# Antibody Fv variants against a bacterial four-helix bundle

The target was a bacterial four-helix bundle protein, possibly one domain of a larger chain. The modeled site combined helical surfaces with adjoining loops.

Target sequence: MFVESYKNLIVWQKAVDLVIKIYKLTDDFPKPEIYGIVSQIRRSAISIPSNIAEGRRRATSKDFHHFLTIAIASGAELETQIIISKKLNFGKENKYL

Starting Fv: VH: QVQLVQSGAEVKKPGASVKVSCKAFGYTDTIYAIHWVRQAPGQGLEWVGWILMGYDLTRYAQKFQGRVTMTRDTSISTAYMELSRLRSDDTAVYYCARGGDERYFALGSWGQGTMVTVSS VL: DIQMTQSPSSVSASVGDRVTIACQASQYVSNNLNWYQQRPGKAPQLLIYKASSLHSGVPSRFSGSGSGTDFTLTINSLQPEDFATYYCQQNYNGSATFGGGTKLEIK

Predicted starting complex, target first:
Amino acid sequence: MFVESYKNLIVWQKAVDLVIKIYKLTDDFPKPEIYGIVSQIRRSAISIPSNIAEGRRRATSKDFHHFLTIAIASGAELETQIIISKKLNFGKENKYL
Amino acid sequence: QVQLVQSGAEVKKPGASVKVSCKAFGYTDTIYAIHWVRQAPGQGLEWVGWILMGYDLTRYAQKFQGRVTMTRDTSISTAYMELSRLRSDDTAVYYCARGGDERYFALGSWGQGTMVTVSS
Amino acid sequence: DIQMTQSPSSVSASVGDRVTIACQASQYVSNNLNWYQQRPGKAPQLLIYKASSLHSGVPSRFSGSGSGTDFTLTINSLQPEDFATYYCQQNYNGSATFGGGTKLEIK
């Protein structure tokens, strides 16, 4: 078992948990959306913990800040996509919590 | 006050295409849905599809897959519906309708309708 | 596609009557069901959304109920302006289907 320093970050751990919840939510989305909004949502969700981890492994604080900025932008994109999906009545309402 | 204004009536021959426009006035929502619904003379309402304004997503009713194309120009708040390979049973009034920012399918605002007549 | 069946296709009633219109979906749609009124020569107008929620400006004599596959629009104490055609619409999972309509006529 190997532990990287970013895996100790609470924000990274919560981001990974969010990815799992997003996959469960989008499993119930319409099949025509598999290559549409489902793929977009899952990509945005994965980008969050991925950029936190990438930023943590960099040598400079400027690089770390840059990757955190990307993670924040991915979070905003994901939030927009979830709002749209809810307004389109995709999936099960109780999974949006 | 939200208002949807559609392009004028069209007369087409079978096999042609028609493109209907729907311009939205009186609001500043960043993302909203424009639905297209048609009604043949003396008949019920038939959903054609929706397009989102402000996000790249569309959905067509299965019956119209392959014949309908919905596009938009967000700089002028205008949605378009193009129906190709027209037949006489495509004669109908074509409405655009908008769902609110809370619910995209609760169609609270409707355009005046565009009559499309397909005759030989 | 989800099919929507409305009944009756027409109904005759008098001012002051209570009228009930039924709508049945071919599969489960939860509460994703809207009702519209269409007067002759006019665009449809939203009455009810999410099966039972009244749209802004709609009189309280209109009510909706049901979930799953069976839905009802009720009009209490009919008024002269209520003689129109009524449509249900499912909006489950990103698509929509309208019912065939119910024409409400003056007796």
């Amino acid at each position: 078992m190997f532990v990287e320093s970013y895996k100790n970050l609470i924000v990274w751990q919560k981001a990974v948990d969010l990815v799992i919840k997003i996959y469960k939510l989008t499993d119930d989305f319409p099949k025509p959306e598999i290559y549409g909004i489902v793929s977009q949502i899952r990509r945005s969700a994965i980008s969050i913990p991925s950029n936190i981890a990438e930023g943590r492994r960099r040598a400079t604080s400027k690089d770390f800040h840059h990757f955190l900025t990307i993670a924040i932008a991915s979070g905003a994109e994901l939030e927009t996509q979830i709002i749209i999906s809810k307004k389109l009545n995709f999936g099960k309402e109780n999974k949006y919590l | 006050q939200v208002q949807l204004v559609q392009s004028g009536a069209e007369v087409k021959k079978p096999g042609a295409s028609v493109k209907v426009s729907c311009k939205a006035f009186g609001y500043t929502d960043t993302i909203y849905a424009i639905h297209w619904v048609r009604q043949a003379p003396g008949q019920g309402l038939e959903w054609v599809g929706w397009i989102l304004m402000g996000y790249d997503l569309t959905r067509y009713a299965q019956k119209f897959q392959g014949r309908v194309t919905m596009t938009r120009d967000t700089s002028i708040s205008t949605a378009y519906m193009e129906l190709s390979r027209l037949r006489s049973d495509d004669t109908a009034v074509y409405y655009c309708a908008r769902g609110g920012d809370e619910r995209y399918f609760a169609l609270g605002s409707w355009g005046q309708g565009t009559m499309v007549t397909v005759s030989s | 596609d989800i099919q929507m069946t409305q009944s009756p296709s027409s109904v005759s009633a008098s001012v002051g009557d209570r009228v009930t219109i039924a709508c049945q979906a071919s599969q489960y749609v939860s509460n994703n069901l809207n009702w519209y009124q269409q007067r002759p020569g006019k665009a449809p107008q939203l009455l009810i959304y999410k099966a039972s929620s009244l749209h802004s400006g709609v009189p309280s004599r209109f009510s909706g109920s049901g979930s799953g596959t069976d839905f009802t629009l009720t009009i209490n104490s009919l008024q002269p302006e209520d003689f129109a055609t009524y449509y249900c619409q499912q909006n489950y999972n990103g698509s929509a289907t309208f019912g065939g309509g119910t024409k409400l006529e003056i007796k």

Residues are numbered sequentially along each chain; binder residues are marked VH or VL, and unmarked ones belong to the target. Initially, VH covered the hydrophobic Ile37, Ile84 and Leu88, while both CDR3 loops formed backbone hydrogen bonds along Lys87 to Asn89. All structures and binding effects were computed, and none was tested experimentally. Each candidate was compared with the parent sequence, the best design up to that point, and its edits were carried forward only where stated.

## 1. VH D101A + VL G94L

The backbones of VH Asp101 (CDR-H3) and VL Gly94 (CDR-L3) hydrogen-bonded to Lys87 and Leu88, respectively. Computed binding went down, and the complex could not be modeled reliably. Leucine may have crowded a close backbone approach, although the edits were not separated.

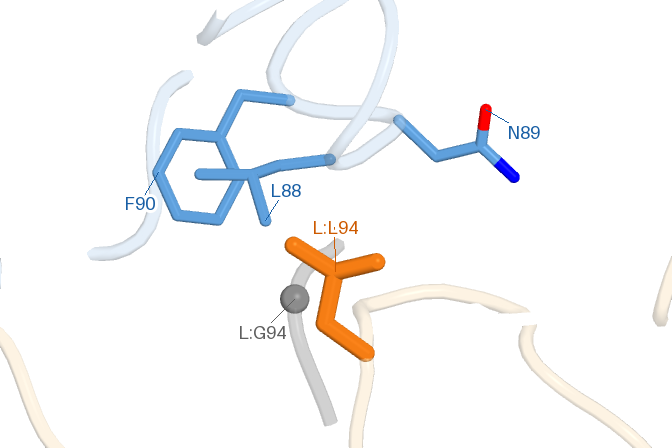
VL G94L is shown near Leu88, Asn89 and Phe90, with the old residue gray, the new one orange and the target blue. Here and below, any dashes link polar atoms that lie close in one sampled model; the text counts only contacts that most of the models share.

## 2. VH L57D + VL N93H

VH Leu57 (CDR-H2) rested against Ile37, while VL Asn93 (CDR-L3) contacted Pro30 and hydrogen-bonded to the backbones of Asn89 and Gly91. This candidate was a poorer predicted binder, with no dependable placement on the target. A charge beside Ile37 or the loss of the asparagine amide could have been responsible.

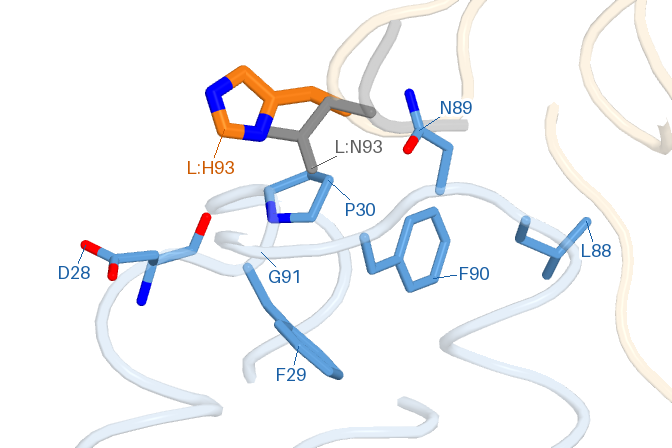
VL N93H is shown with Asp28 to Pro30 and Leu88 to Gly91.

## 3. VH L57V

This edit shortened VH Leu57, the partner of Ile37, while keeping it hydrophobic. By the model, the candidate was less likely to bind. Its binding geometry was uncertain, but valine plausibly lacked the reach to meet Ile37.

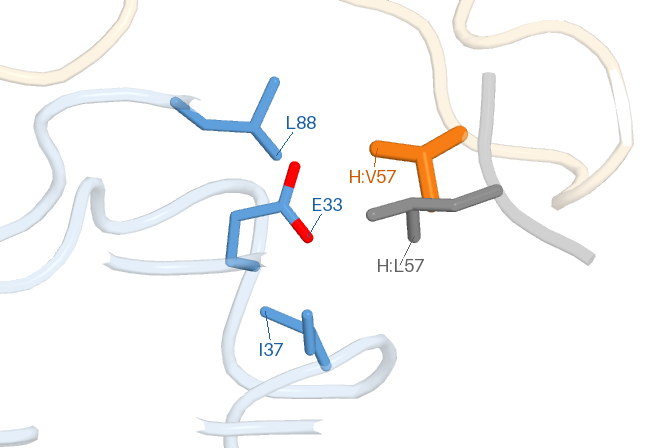
VH L57V is shown with Glu33, Ile37 and Leu88.

## 4. VL N32S

VL Asn32 (CDR-L1) only grazed Asn89. With serine, computed binding stayed about the same. The hydroxyl formed a hydrogen bond to Asn89, which may have done little more than replace one with water.

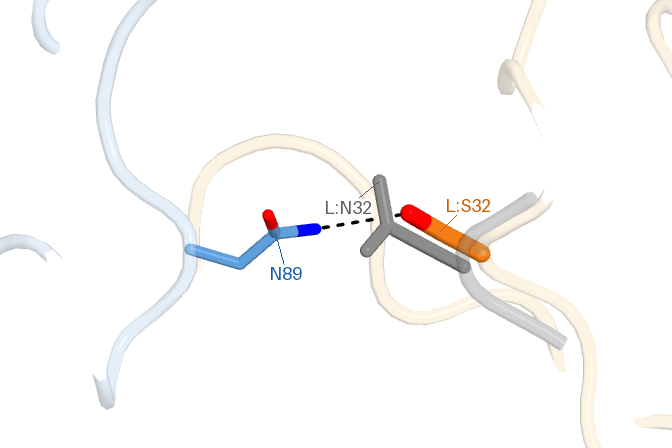
VL N32S is shown beside Asn89.

## 5. VH R103N

VH Arg103 (CDR-H3) made marginal contact with Lys87. The candidate was a better predicted binder and became the parent sequence. Asparagine touched Lys87 just as lightly, so contacts did not explain the gain. Removing a positive charge near the lysine may have eased repulsion.

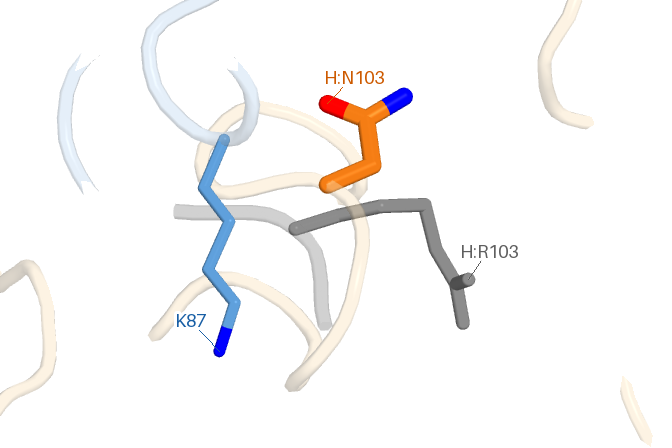
VH R103N is shown beside Lys87.

## 6. VL G94Y

VL Gly94 paired its backbone with that of Leu88. Tyrosine here was expected to hurt severely. The ring lay against Pro30 and Phe90, but the backbone bond disappeared. VH Leu52 also lost Leu88, and VL Asn93 lost Asp28 and Pro30. As with leucine earlier, bulk probably prevented the close approach that glycine allowed.

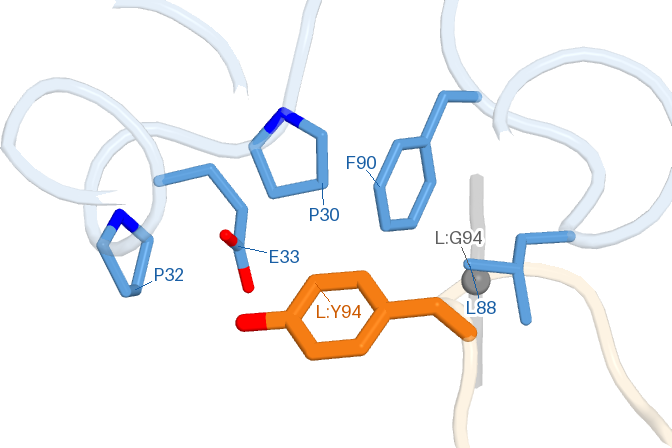
VL G94Y is shown with Pro30, Pro32, Glu33, Leu88 and Phe90.

## 7. VH R59G

This edit removed the side chain of VH Arg59 (CDR-H2), which leaned on Pro30. Predicted binding was essentially unchanged. Glycine made no lasting target contact, suggesting that the arginine had contributed little.

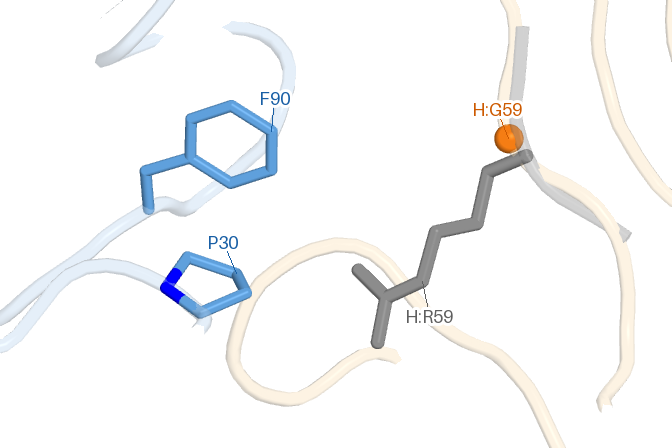
VH R59G is shown with Pro30 and Phe90.

## 8. VH Y55S

VH Tyr55 (CDR-H2) covered Ile84 and hydrogen-bonded to Gln40. Computed binding went down sharply with serine. The small side chain did not engage the target, and VH Leu52 lost its contact with Leu88. The ring probably both shielded Ile84 and supported neighboring packing.

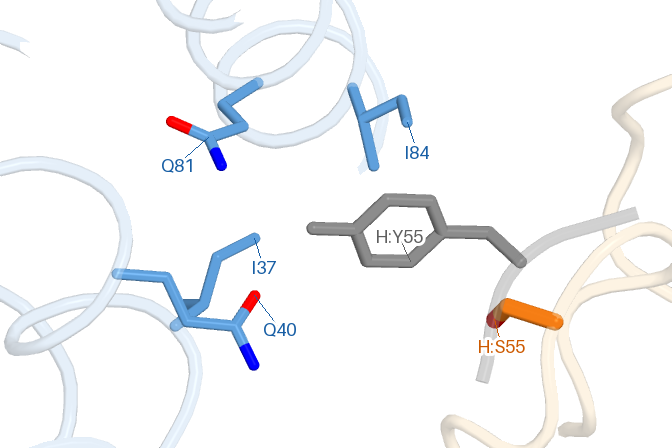
VH Y55S is shown with Ile37, Gln40, Gln81 and Ile84.

## 9. VH D29P + VH L52S

VH Asp29 (CDR-H1) had no consistent target partner, whereas VH Leu52 (CDR-H2) sat against Leu88. The model made this candidate far less likely to bind and gave no reliable complex. Serine may have weakened the hydrophobic cover of Leu88, or proline may have distorted CDR-H1.

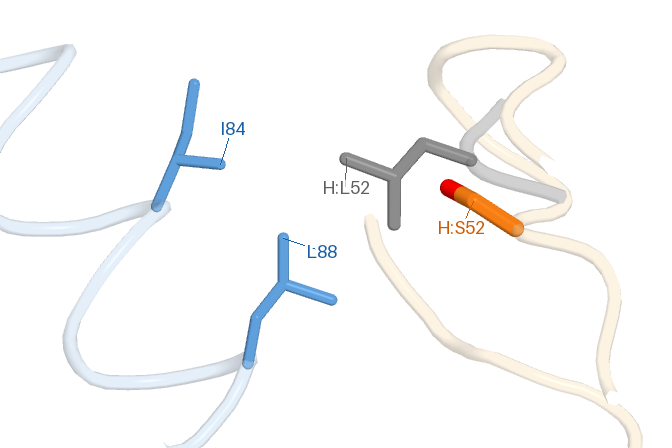
VH L52S is shown with Ile84 and Leu88.

## 10. VH Y104F

VH Tyr104 (CDR-H3) lay across Lys87 and Leu88 and shared a backbone hydrogen bond with Lys87. Removing its hydroxyl was expected to make little difference. Phenylalanine retained these contacts, suggesting that the ring was sufficient. Nearby, a hydrogen bond to Asn89 shifted from VL Asn32 to VL Asn91.

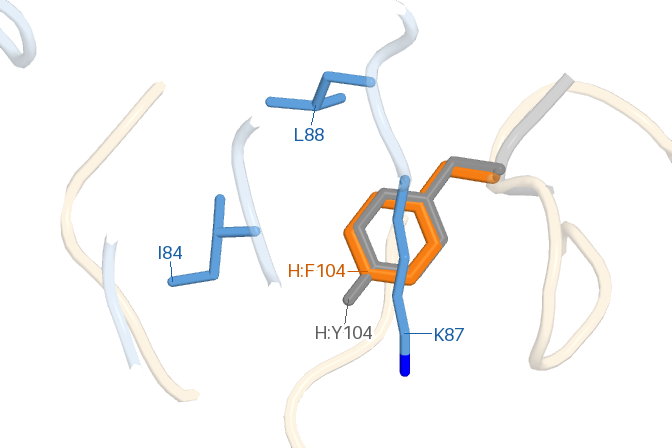
VH Y104F is shown with Ile84, Lys87 and Leu88.

## 11. VH Y55N + VL Y92F

VH Tyr55 engaged Gln40 and Ile84, while VL Tyr92 (CDR-L3) merely brushed Asn89. The result was a much poorer predicted binder whose position on the target was unresolved. Given the serine result, loss of the VH Tyr55 ring was the likelier cause, though the VL edit was not tested alone.

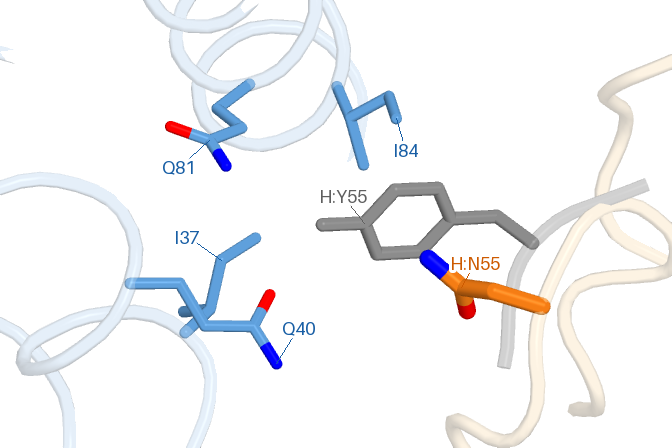
VH Y55N is shown with Ile37, Gln40, Gln81 and Ile84.

## 12. VL N91T

VL Asn91 (CDR-L3) hydrogen-bonded to Asn89 through its backbone. Computed binding went up, and the edit joined VH R103N in the parent sequence. Threonine kept that bond and added one from its side chain to Asn89. VH Asn103 gained hydrogen bonds to Asn89 and the Lys87 backbone, and VH Tyr104 reached Ile84, although VL Asn32 lost its bond to Asn89. The compact hydroxyl side chain appeared to organize a better polar network around Asn89.

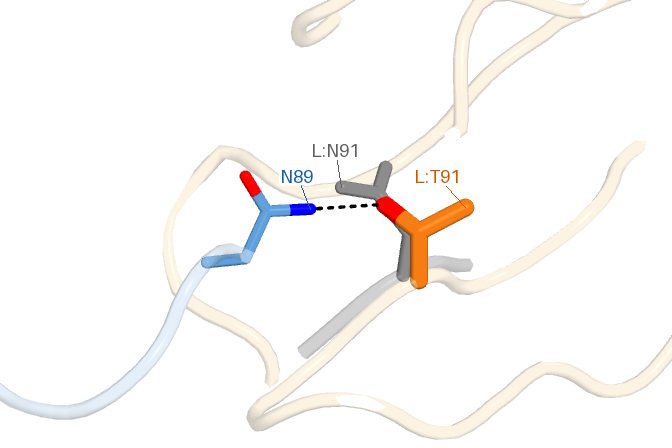
VL N91T is shown beside Asn89.

## 13. VH Y55L + VH D101I

In the new parent sequence, VH Tyr55 covered Ile84 and hydrogen-bonded to Gln40 and Gln81, while the VH Asp101 backbone bonded to Lys87. Together, the edits were expected to hurt. Isoleucine preserved the backbone bond, but leucine lost both glutamines and scarcely reached Ile84. VH Ile31 and VH Tyr104 also left Ile84, and VH Asn103 lost its Lys87 bond. These losses apparently outweighed a regained bond from VL Asn32 to Asn89 and a salt bridge from VL Lys50 to Glu93.

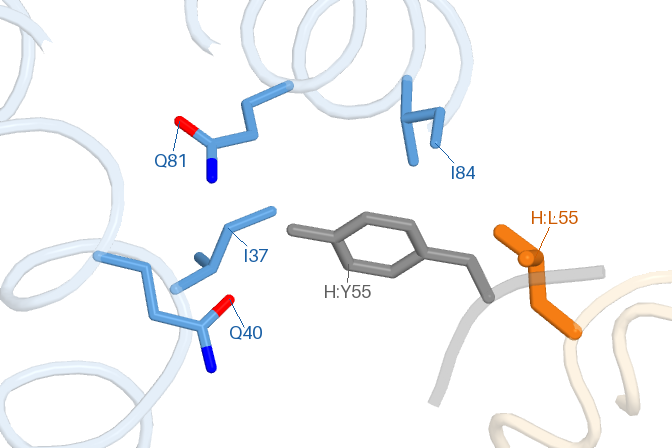
VH Y55L is shown with Ile37, Gln40, Gln81 and Ile84.

## 14. VH Y55I + VH R59W

VH Tyr55 contacted Gln40, Gln81 and Ile84, and VH Arg59 lightly touched Pro30 and Phe90. The candidate was less likely to bind, by the model. Tryptophan spread over Pro30, Pro32, Glu33 and Phe90, but isoleucine only skimmed Ile84. The added surface seemingly could not compensate for the missing tyrosine, although neither edit was isolated.

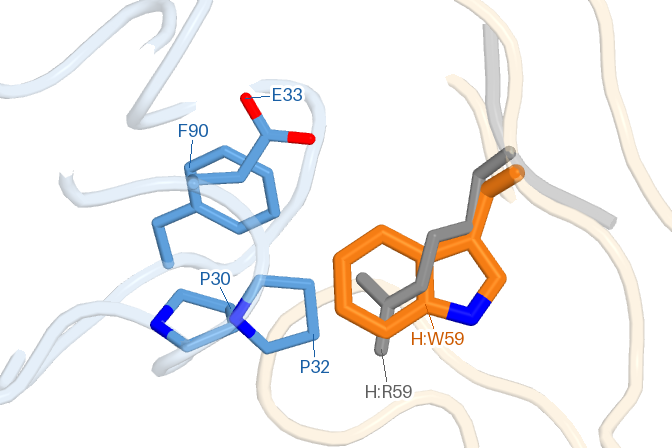
VH R59W is shown with Pro30, Pro32, Glu33 and Phe90.

## 15. VH Y104L

VH Tyr104 now spanned Ile84, Lys87 and Leu88. With leucine, computed binding went down. The backbone bond and the packing against Lys87 and Leu88 survived, but the Ile84 contact did not. Since phenylalanine had been tolerated, a broad aromatic ring probably fitted this surface better than a branched chain.

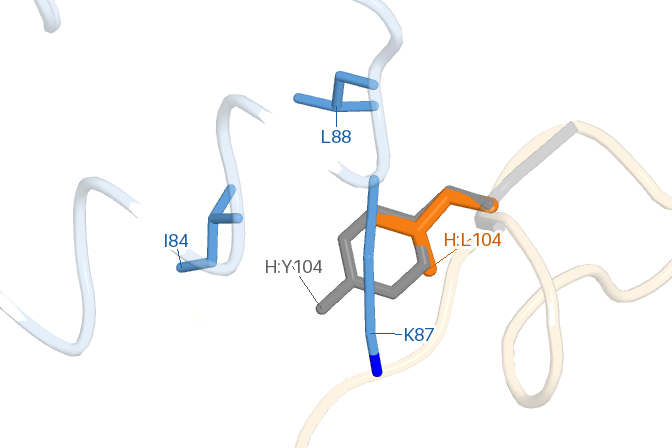
VH Y104L is shown with Ile84, Lys87 and Leu88.

## 16. VH D56P + VH F105M

VH Asp56 (CDR-H2) made no persistent target contact, and VH Phe105 (CDR-H3) pressed against Leu88. The pair was expected to help, and both edits entered the parent sequence. Methionine contacted Leu88 and Asn89, while proline stayed off the target. VL Lys50 gained a salt bridge to Glu93, although hydrogen bonds from VH Tyr55 to Gln40 and VH Asn103 to Lys87 were lost. Flexible methionine may have fitted more closely, or proline may have stiffened CDR-H2; their contributions were not separable.

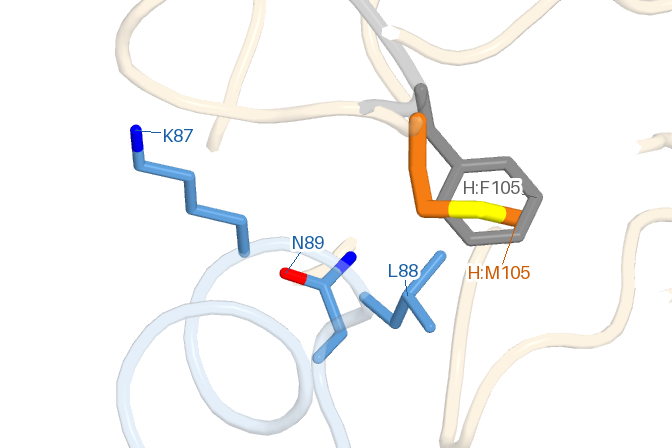
VH F105M is shown with Lys87, Leu88 and Asn89.

## 17. VH Y104H + VH M105Y

VH Tyr104 covered Ile84, Lys87 and Leu88, and VH Met105 met Leu88 and Asn89. This candidate was a far poorer predicted binder, and no trustworthy complex emerged. A smaller, more polar histidine may have suited the hydrophobic patch poorly, or the rigid tyrosine may have crowded it.

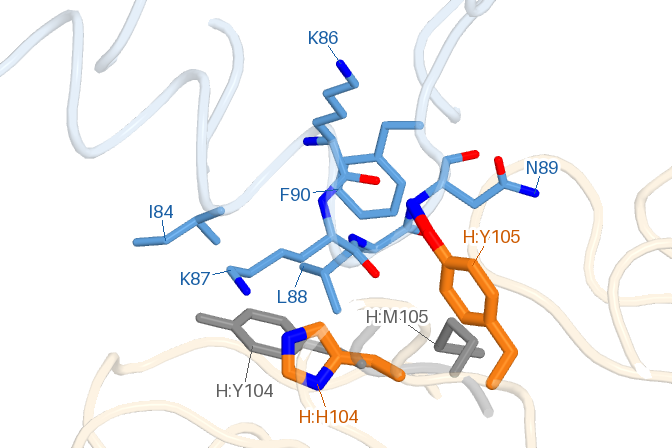
VH Y104H + VH M105Y are shown with Ile84 and Lys86 to Phe90.

## Final design and target preferences

The best design was candidate 16, carrying VH D56P + VH R103N + VH F105M + VL N91T. It was a far better predicted binder than the start, with an interface modeled at moderate confidence.

Final Fv: VH: QVQLVQSGAEVKKPGASVKVSCKAFGYTDTIYAIHWVRQAPGQGLEWVGWILMGYPLTRYAQKFQGRVTMTRDTSISTAYMELSRLRSDDTAVYYCARGGDENYMALGSWGQGTMVTVSS VL: DIQMTQSPSSVSASVGDRVTIACQASQYVSNNLNWYQQRPGKAPQLLIYKASSLHSGVPSRFSGSGSGTDFTLTINSLQPEDFATYYCQQTYNGSATFGGGTKLEIK

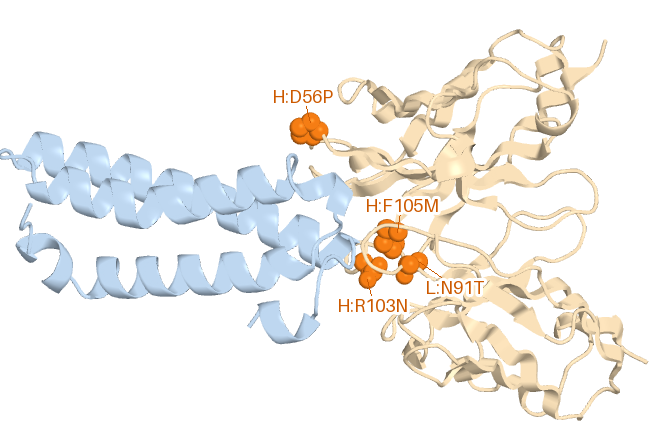
The final complex is shown with the target pale blue, the binder pale orange and side chains differing from the start as orange spheres.

The predictions favored hydrophobic cover of Ile37, Ile84 and Leu88: tyrosine at VH 55, leucine at VH 57, tyrosine or phenylalanine at VH 104, and VH Trp50, VH Leu52 and VH Met105 around Leu88. The methionine was favored together with VH Pro56. Around Asn89, they preferred compact, neutral hydrogen-bonding side chains, namely VL Thr91 and VH Asn103. Backbone bonds from VH 101, VH 104, VL 91, VL 93 and VL 94 held Lys87 to Asn89, while VL 32 and VH 59 tolerated smaller residues.

The models disfavored bulk at VL Gly94, shortening VH Leu57, and replacing the ring at VH 55 or VH 104. Paired edits that put polar residues on the hydrophobic patch also fared poorly, and extra packing near Pro30 did not rescue candidates that had lost central contacts.